Refining a minibinder against an E2 ubiquitin-conjugating enzyme

The target was an opisthokont E2 ubiquitin-conjugating enzyme, one of the proteins that carry activated ubiquitin on its way to substrates. The binding site covered one face of its N-terminal helix and the neighbouring strands and loops. The binder was a helical miniprotein of 72 residues.

Target sequence: MSITRRIAKECLQLKQNPPDNIRISFNDTDVFDIVGYVQGPVGTPYEAGFFKIKFNFTPDFPTTPPNCSMLTKIFHPNISKTGEICVSTLKKDWRPEYGIEHILVTIKCLLIYPGPDSALDEEAGKLLQENYQDYYNHAKMITSIHAKHRPIEFDSSPSQTENQPLSNAPIEPATKTETQTQKQPLKSKEANAKKKGLKRL

Starting binder: GRRRGRGRRRRRRRMRRNRRRQLRNIRRELKEFAGDKEAQKLVLHLRLGFAKSMGDQELVREVRRYLREVDQ

Here is the predicted structure of the unmutated complex.
């Protein structure tokens, strides 16, 4: 299967049947972009925010992950001020059967459970560990300034029933947890096993 | 210089061979997605991006031609 064929099938499938809080966009202009959107999960400082991720595929995909950049400004330990995203799934734990949806779900989980061990933004990582309330307030302020514009991709709701009603409320994500994001709330070990959890979460 | 001229000619020849290969692959993919214009457009836009990154303007023009044809 060619790279272009695979990417096209992933984009079309994700557009037709998106997971909760995740949407995809690809324009049809000469400046072609594949863009994912993650809505900030309820109970996080990113709630009410919309976060735009650009995908740049290389000839080595799917053997290696695509280059992913956070285009929306965010205050988060694992996302640099220039939009680099640090998570093991996009590095040493990448598997060729992963794809665009898996990456976006991983980023959504990263918003719920920031990984203190892989801080690309040292200020955010330091606050997360030392003063969670200050981290929360600052991340929420940055979200309200930079991430409040709702993309039109969220205006069509093929399903209203999958709105994660038990948000990640009051769990302290400033634990010494590794980079795992959805470890135990649902005993969903397979997310860590890199199997098919494409539409989970 | 003569030496610069030879390297430039060799690069142009390599680009033409690559362009022919890419066009064959594009035609195969369009046939594979026959009857599915959305899939054909998505493939062509991905191919357009790769053609731009290669710096092959003739390939860019050919891919744009395919895009216009699919839109009809």
């Amino acid at each position: 299967m060619s790279i272009t064929r695979r990417i096209a099938k992933e984009c079309l499938q994700l557009k037709q049947n998106p997971p909760d809080n995740i949407r995809i966009s690809f324009n049809d202009t000469d400046v072609f972009d594949i863009v994912g959107y993650v809505q900030g999960p309820v109970g996080t400082p990113y709630e009410a925010g919309f976060f735009k991720i650009k995908f740049n595929f290389t000839p080595d995909f799917p053997t290696t992950p695509p280059n992913c950049s956070m285009l929306t400004k965010i205050f988060h330990p694992n996302i640099s001020k220039t939009g680099e995203i640090c998570v093991s799934t996009l590095k040493k734990d990448w598997r060729p059967e992963y794809g665009i949806e898996h990456i976006l779900v991983t980023i959504k989980c990263l918003l719920i459970y920031p990984g203190p061990d892989s801080a690309l933004d040292e200020e955010a990582g330091k606050l997360l560990q030392e003063n969670y309330q200050d981290y929360y307030n600052h991340a929420k302020m940055i979200t309200s300034i930079h991430a409040k514009h709702r993309p039109i991709e969220f205006d069509s709701s093929p399903s209203q029933t999958e709105n994660q009603p038990l948000s990640n409320a009051p769990i302290e994500p400033a634990t010494k947890t590794e980079t795992q994001t959805q470890k135990q709330p649902l005993k969903s070990k397979e997310a860590n096993a890199k199997k098919k959890g494409l539409k989970r979460l | 210089g003569r030496r610069r001229g030879r390297g430039r000619r060799r690069r142009r020849r390599r680009m033409r061979r690559n362009r022919r290969r890419q066009l064959r692959n594009i035609r195969r993919e369009l046939k594979e997605f026959a009857g599915d214009k959305e899939a054909q457009k998505l493939v062509l836009h991905l191919r357009l991006g790769f053609a731009k990154s290669m710096g092959d303007q003739e390939l860019v023009r050919e891919v744009r031609r395919y895009l216009r044809e699919v839109d009809q």

All structures and outcomes here were predicted by computation, and none was measured.

At the start, the binder's first helix set Glu29 against target Ser2 and Thr4, and Glu32 and Phe33 against target Arg5. Its second helix laid Leu42 and Leu46 on a hydrophobic patch around target Phe32. Each candidate added binder mutations to the baseline, meaning the best design so far, and was compared with it.

The first candidate, p.Ala39Gly/p.His45Asn, was predicted to bind better and became the baseline. In the second helix, His45 had touched target Asp28, Thr29 and Phe32 and hydrogen-bonded to the Asp28 backbone, whereas Asn45 kept only Phe32. Binder position 39 merely grazed the target either way. These contacts did not explain the gain.

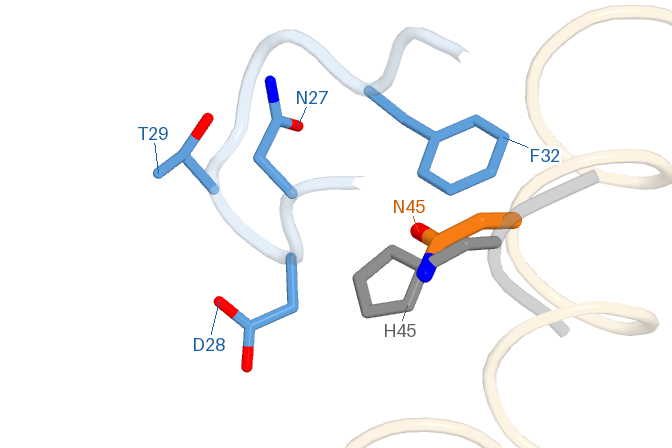
Binder p.His45Asn near target Asp28, Thr29 and Phe32, with the old side chain gray, the new one orange and target residues blue. Only one of the repeated predictions is pictured each time, with dashes for its possible hydrogen bonds; a bond that most other predictions lack is treated as absent in the text.

Next, p.Arg47His gave a large predicted gain and was kept. Arginine had rested against target Thr4 from the second helix, and histidine added a hydrogen bond to that contact. Binder Leu46 also gained target Ala8, and binder Phe50 gained target Phe57. The compact polar ring may have suited the small threonine and let the helix settle closer.

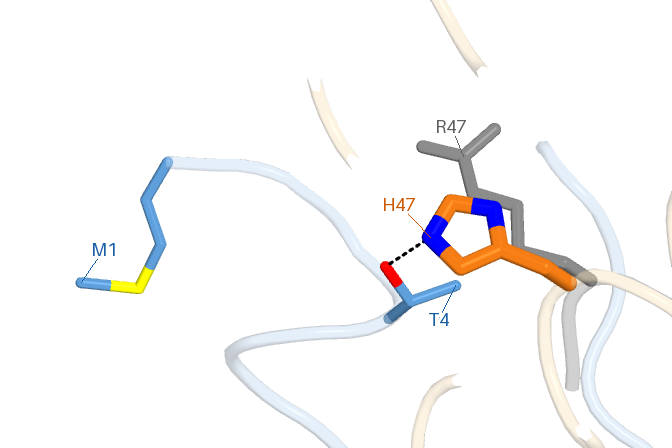
Binder p.Arg47His beside target Met1 and Thr4.

With p.Asn45Met/p.Phe50Ser, predicted affinity was far lower, and the baseline stood. The binder could no longer be placed reliably. Its Asn45 had touched target Phe32, while its Phe50 had covered target Ile3, Thr4, Phe57, Thr58 and Pro59. Trading that broad ring for a small polar group was a plausible cause, though the methionine may have contributed.

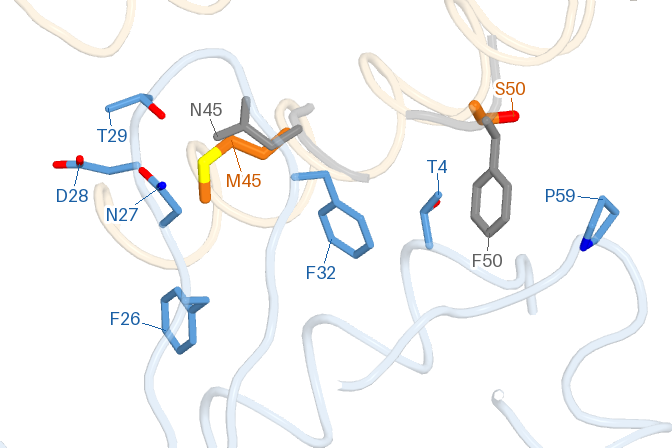
Binder p.Asn45Met/p.Phe50Ser among target Thr4, Asp28, Phe32 and Pro59.

The pair p.Arg2Ile/p.Gly49Tyr was superior by the score and was carried forward. Binder position 2 had no lasting contact before or after. In the second helix, where Gly49 had offered no side chain, Tyr49 lay against target Phe32 and Phe57 and hydrogen-bonded to the Phe57 backbone. A ring tipped with a hydroxyl suits such a surface and probably helped, although it was not tested alone.

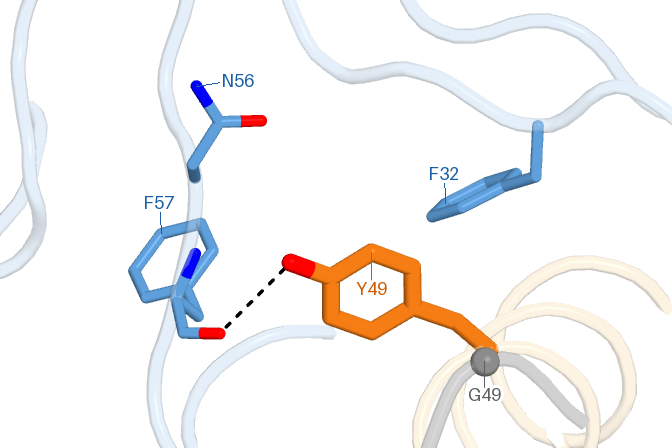
Binder p.Gly49Tyr with target Phe32, Asn56 and Phe57.

The candidate p.Glu29Asp/p.His47Tyr was predicted to bind far worse and was dropped. Binder Glu29 had hydrogen-bonded to target Ser2 and Thr4. The shorter aspartate lost the Thr4 bond but formed a salt bridge with target Arg5. Binder Tyr47 preserved histidine's hydrogen bond to target Thr4, and the two mutations' effects could not be separated.

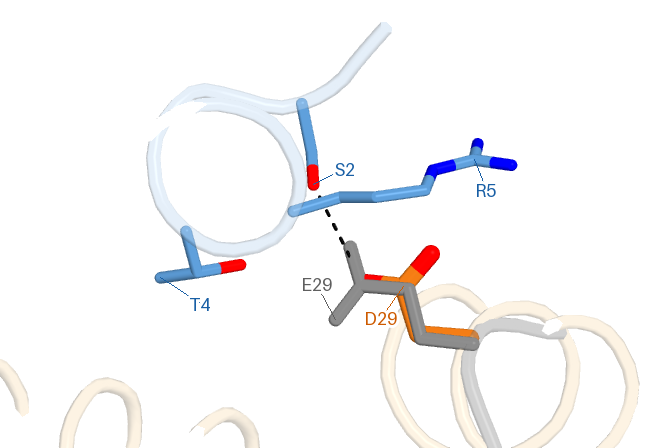
Binder p.Glu29Asp facing target Ser2, Thr4 and Arg5.

Introducing p.Leu46Phe/p.Leu48Pro brought a large predicted loss, so neither mutation was kept. No dependable complex emerged. Binder Leu46 had nestled among target Thr4, Ile7, Ala8 and Phe32, where phenylalanine may have been too bulky. Binder Leu48 had only brushed target Asp30, but proline lacks the backbone hydrogen-bond donor that a helix needs and could have distorted it.

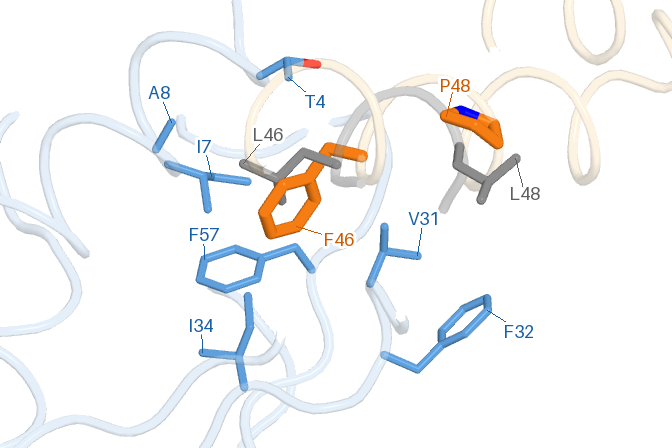
Binder p.Leu46Phe/p.Leu48Pro near target Thr4, Ile7, Ala8 and Phe32.

For p.Glu29Asp/p.Val43Ala, predicted affinity was much lower, leaving the baseline unchanged. This time binder Asp29 held both hydrogen bonds, to target Ser2 and Thr4, and paired with target Arg5. Binder position 43 stayed marginal, near target Ala8. Elsewhere, binder Glu32 lost its salt bridge to target Arg5 and binder Glu38 its packing against target Lys15, suggesting a shift in how the binder sat.

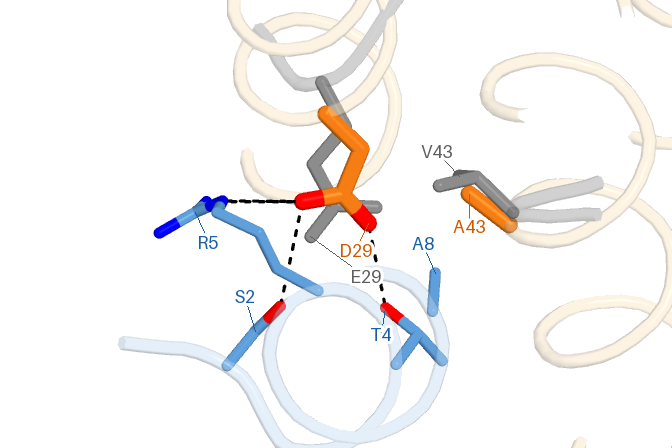
Binder p.Glu29Asp/p.Val43Ala with target Ser2, Thr4, Arg5 and Ala8.

The combination p.His47Asn/p.Phe50Leu was far inferior by the score and was set aside. Binder Asn47 touched target Thr4 without hydrogen-bonding to it. Binder Leu50 only skimmed target Ile3 and Thr4, whereas phenylalanine had also reached target Ile7, Phe57, Thr58 and Pro59. Either loss could have mattered, and a smaller hydrophobic side chain did not reproduce the ring's coverage.

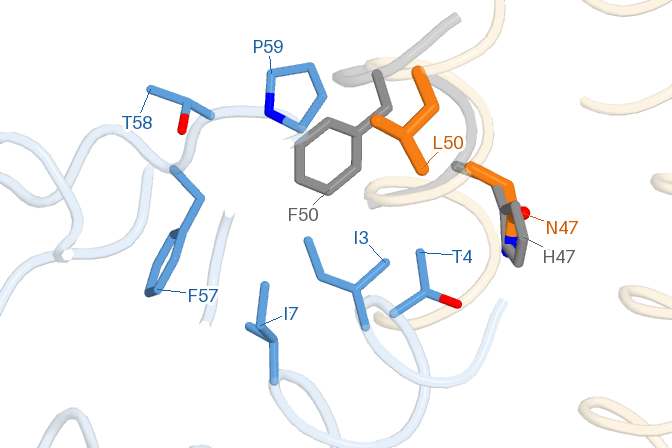
Binder p.His47Asn/p.Phe50Leu beside target Ile3, Thr4, Ile7 and Phe57.

Making p.Phe33Ile/p.Arg64Ile was predicted to diminish binding sharply, and the baseline remained. The binder's placement became uncertain. Its Phe33, in the first helix, had by now been lying against target Leu12, and its Arg64, in the third, had formed a salt bridge with target Asp30. Isoleucine could supply neither the flat ring nor the positive charge.

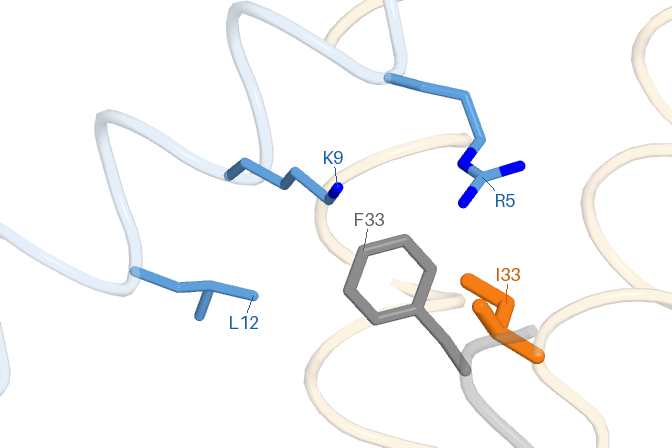
Binder p.Phe33Ile near target Arg5, Lys9 and Leu12.

The mutations p.Lys41Leu/p.His47Tyr produced a large predicted loss and were discarded. Binder Lys41 had formed a salt bridge with target Asp28, which uncharged leucine could only lean against. Binder Tyr47 still touched target Thr4, but neither it nor binder Glu29 hydrogen-bonded there. Polar contacts were thus lost in two places, and both may have counted.

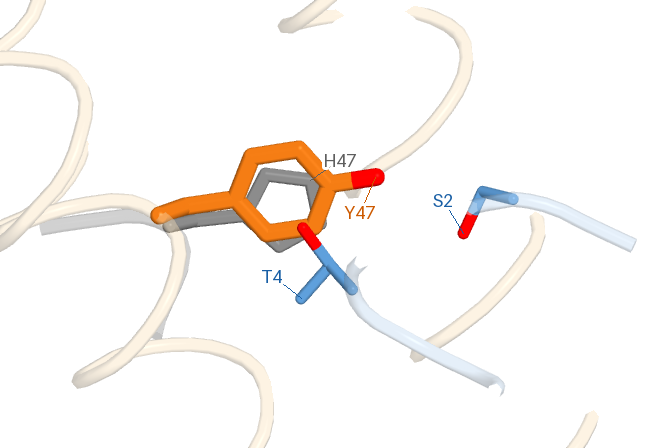
Binder p.His47Tyr beside target Ser2 and Thr4.

Tested alone, p.Glu29Asp was predicted to bind far worse and was not retained. Aspartate kept the hydrogen bond to target Thr4 and paired with target Arg5, but lost the bond to target Ser2. As in both earlier Asp29 candidates, binder Glu38 stopped packing against target Lys15. Since the charge was unchanged, glutamate's extra reach appeared to matter more than a new salt bridge.

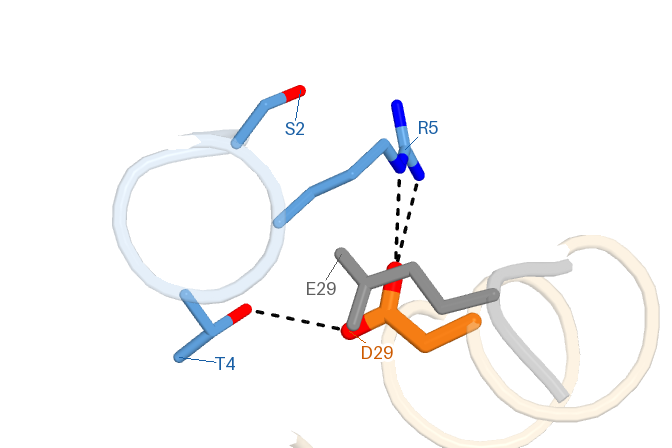
Binder p.Glu29Asp with target Ser2, Thr4 and Arg5.

With p.Leu42Asn/p.Leu48Met, the design was much inferior by the score, and the baseline held. No trustworthy binding arrangement was found. Binder Leu42 had sat among target Ala8, Leu12, Phe26 and Phe32, an oily setting that offers an amide few hydrogen-bond partners. That mismatch seemed a likelier cause than the change at peripheral binder position 48.

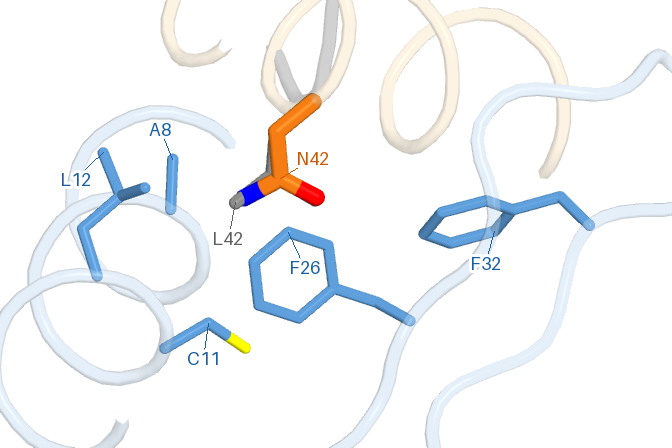
Binder p.Leu42Asn, laid onto the baseline's pose, among target Ala8, Cys11, Leu12, Phe26 and Phe32.

The single mutation p.His47Ile left predicted affinity far lower and was rejected. Isoleucine still touched target Thr4 but could not hydrogen-bond through its side chain, and binder Glu29 lost its own bond to that threonine. Tyrosine had made the bond in one losing candidate, so histidine's advantage may have involved shape as well as polarity.

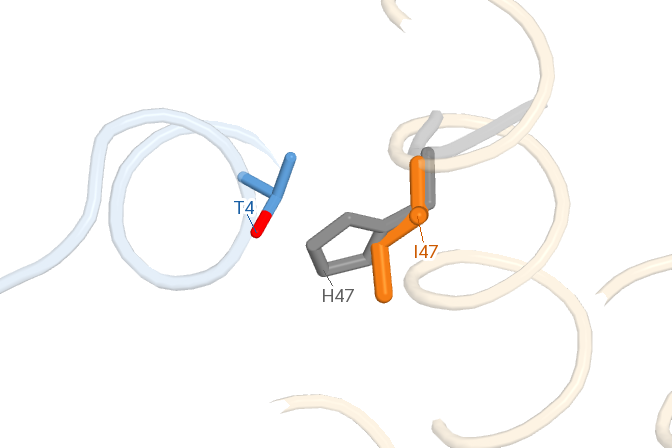
Binder p.His47Ile against target Thr4.

On its own, p.Phe33Met caused a large predicted loss, so phenylalanine stayed. The ring had contacted target Leu12, while the methionine variant could not be positioned with confidence. That modest contact hardly explained so large an effect. Together with the earlier isoleucine candidate, it suggested a need for a rigid aromatic group, perhaps also to brace the binder's own helices.

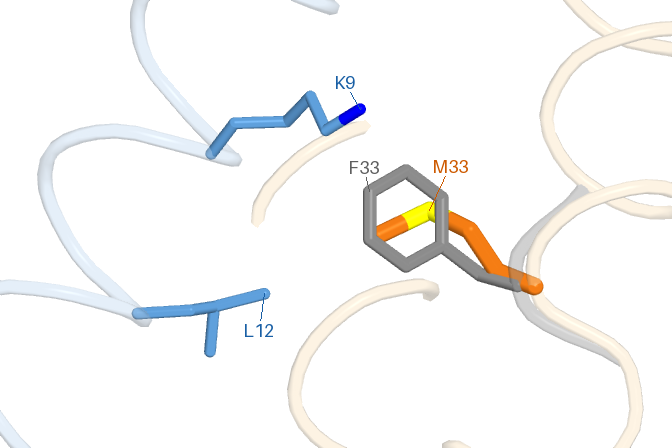
Binder p.Phe33Met, laid onto the baseline's pose, near target Lys9 and Leu12.

The pair p.Leu42Phe/p.Phe50Glu was predicted to diminish binding greatly and was not adopted. The bound geometry was again unresolved. Phenylalanine may have crowded leucine's place between target Leu12, Phe26 and Phe32, while glutamate would have brought a charge to the largely nonpolar surface around target Ile3, Ile7 and Phe57.

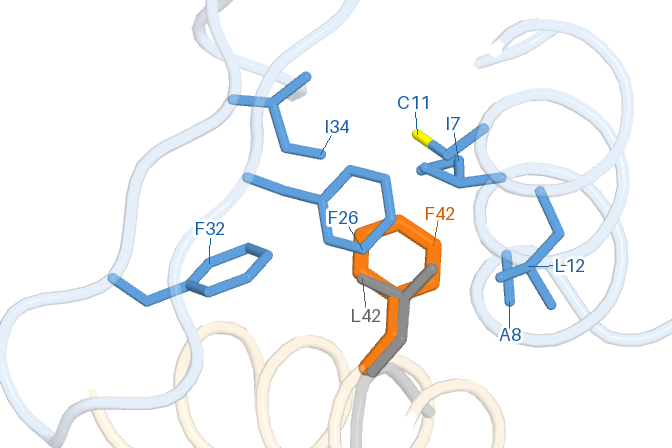
Binder p.Leu42Phe, laid onto the baseline's pose, among target Ala8, Leu12, Phe26 and Phe32.

The candidate p.Leu48Ile/p.Ser53Met was predicted to boost binding and became the baseline. In the second helix, Ser53 had made no consistent contact, but the longer, nonpolar Met53 reached target Pro59, which binder Phe50 relinquished. Binder Ile48 gave up leucine's faint contact with target Asp30, and binder Lys52 lost its hydrogen bond to that residue's backbone. Methionine's fit against the proline ring may have outweighed these losses, though neither mutation was isolated.

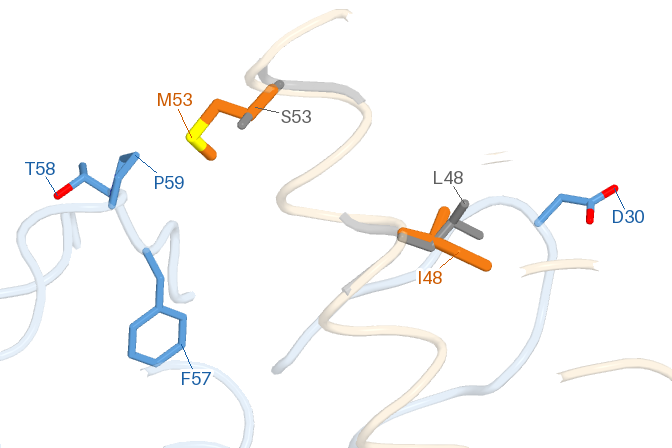
Binder p.Leu48Ile/p.Ser53Met with target Asp30, Phe57, Thr58 and Pro59.

That candidate was the best overall, with far higher predicted affinity than the start and a confidently modelled interface. It carried p.Arg2Ile/p.Ala39Gly/p.His45Asn/p.Arg47His/p.Leu48Ile/p.Gly49Tyr/p.Ser53Met.

Final binder: GIRRGRGRRRRRRRMRRNRRRQLRNIRRELKEFAGDKEGQKLVLNLHIYFAKMMGDQELVREVRRYLREVDQ

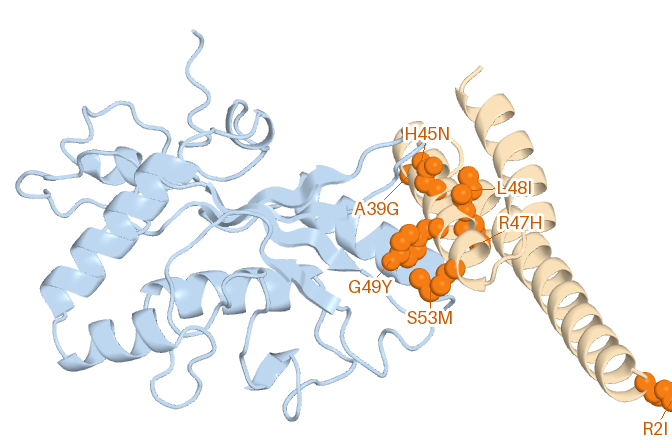
The final complex, with the target pale blue, the binder pale orange and side chains that differ from the start as orange spheres.

For this target, the predictions favored a hydrophobic face on the binder's second helix: Leu42 and Leu46 around target Ala8 and Phe32, aromatic Tyr49 and Phe50 by target Phe57, and Met53 at target Pro59. Those preferences came from paired mutations. Single mutations gave firmer support to binder His47 as a compact hydrogen-bond partner for target Thr4, to binder Glu29 for its reach to target Ser2 and Thr4, and to the ring of binder Phe33 beside target Leu12. Around the rim, the favored design kept salt bridges from binder Glu32 to target Arg5 and Lys9, binder Glu38 to target Lys15, and binder Lys41 to target Asp28.

On the binder, the predictions disfavored shortening Glu29 and exchanging the rings of Phe33 or His47 for nonaromatic side chains. With less certainty about the individual causes, they also disfavored a polar residue at position 42, extra bulk at 42 or 46, a smaller or charged residue at 50, and proline within the second helix.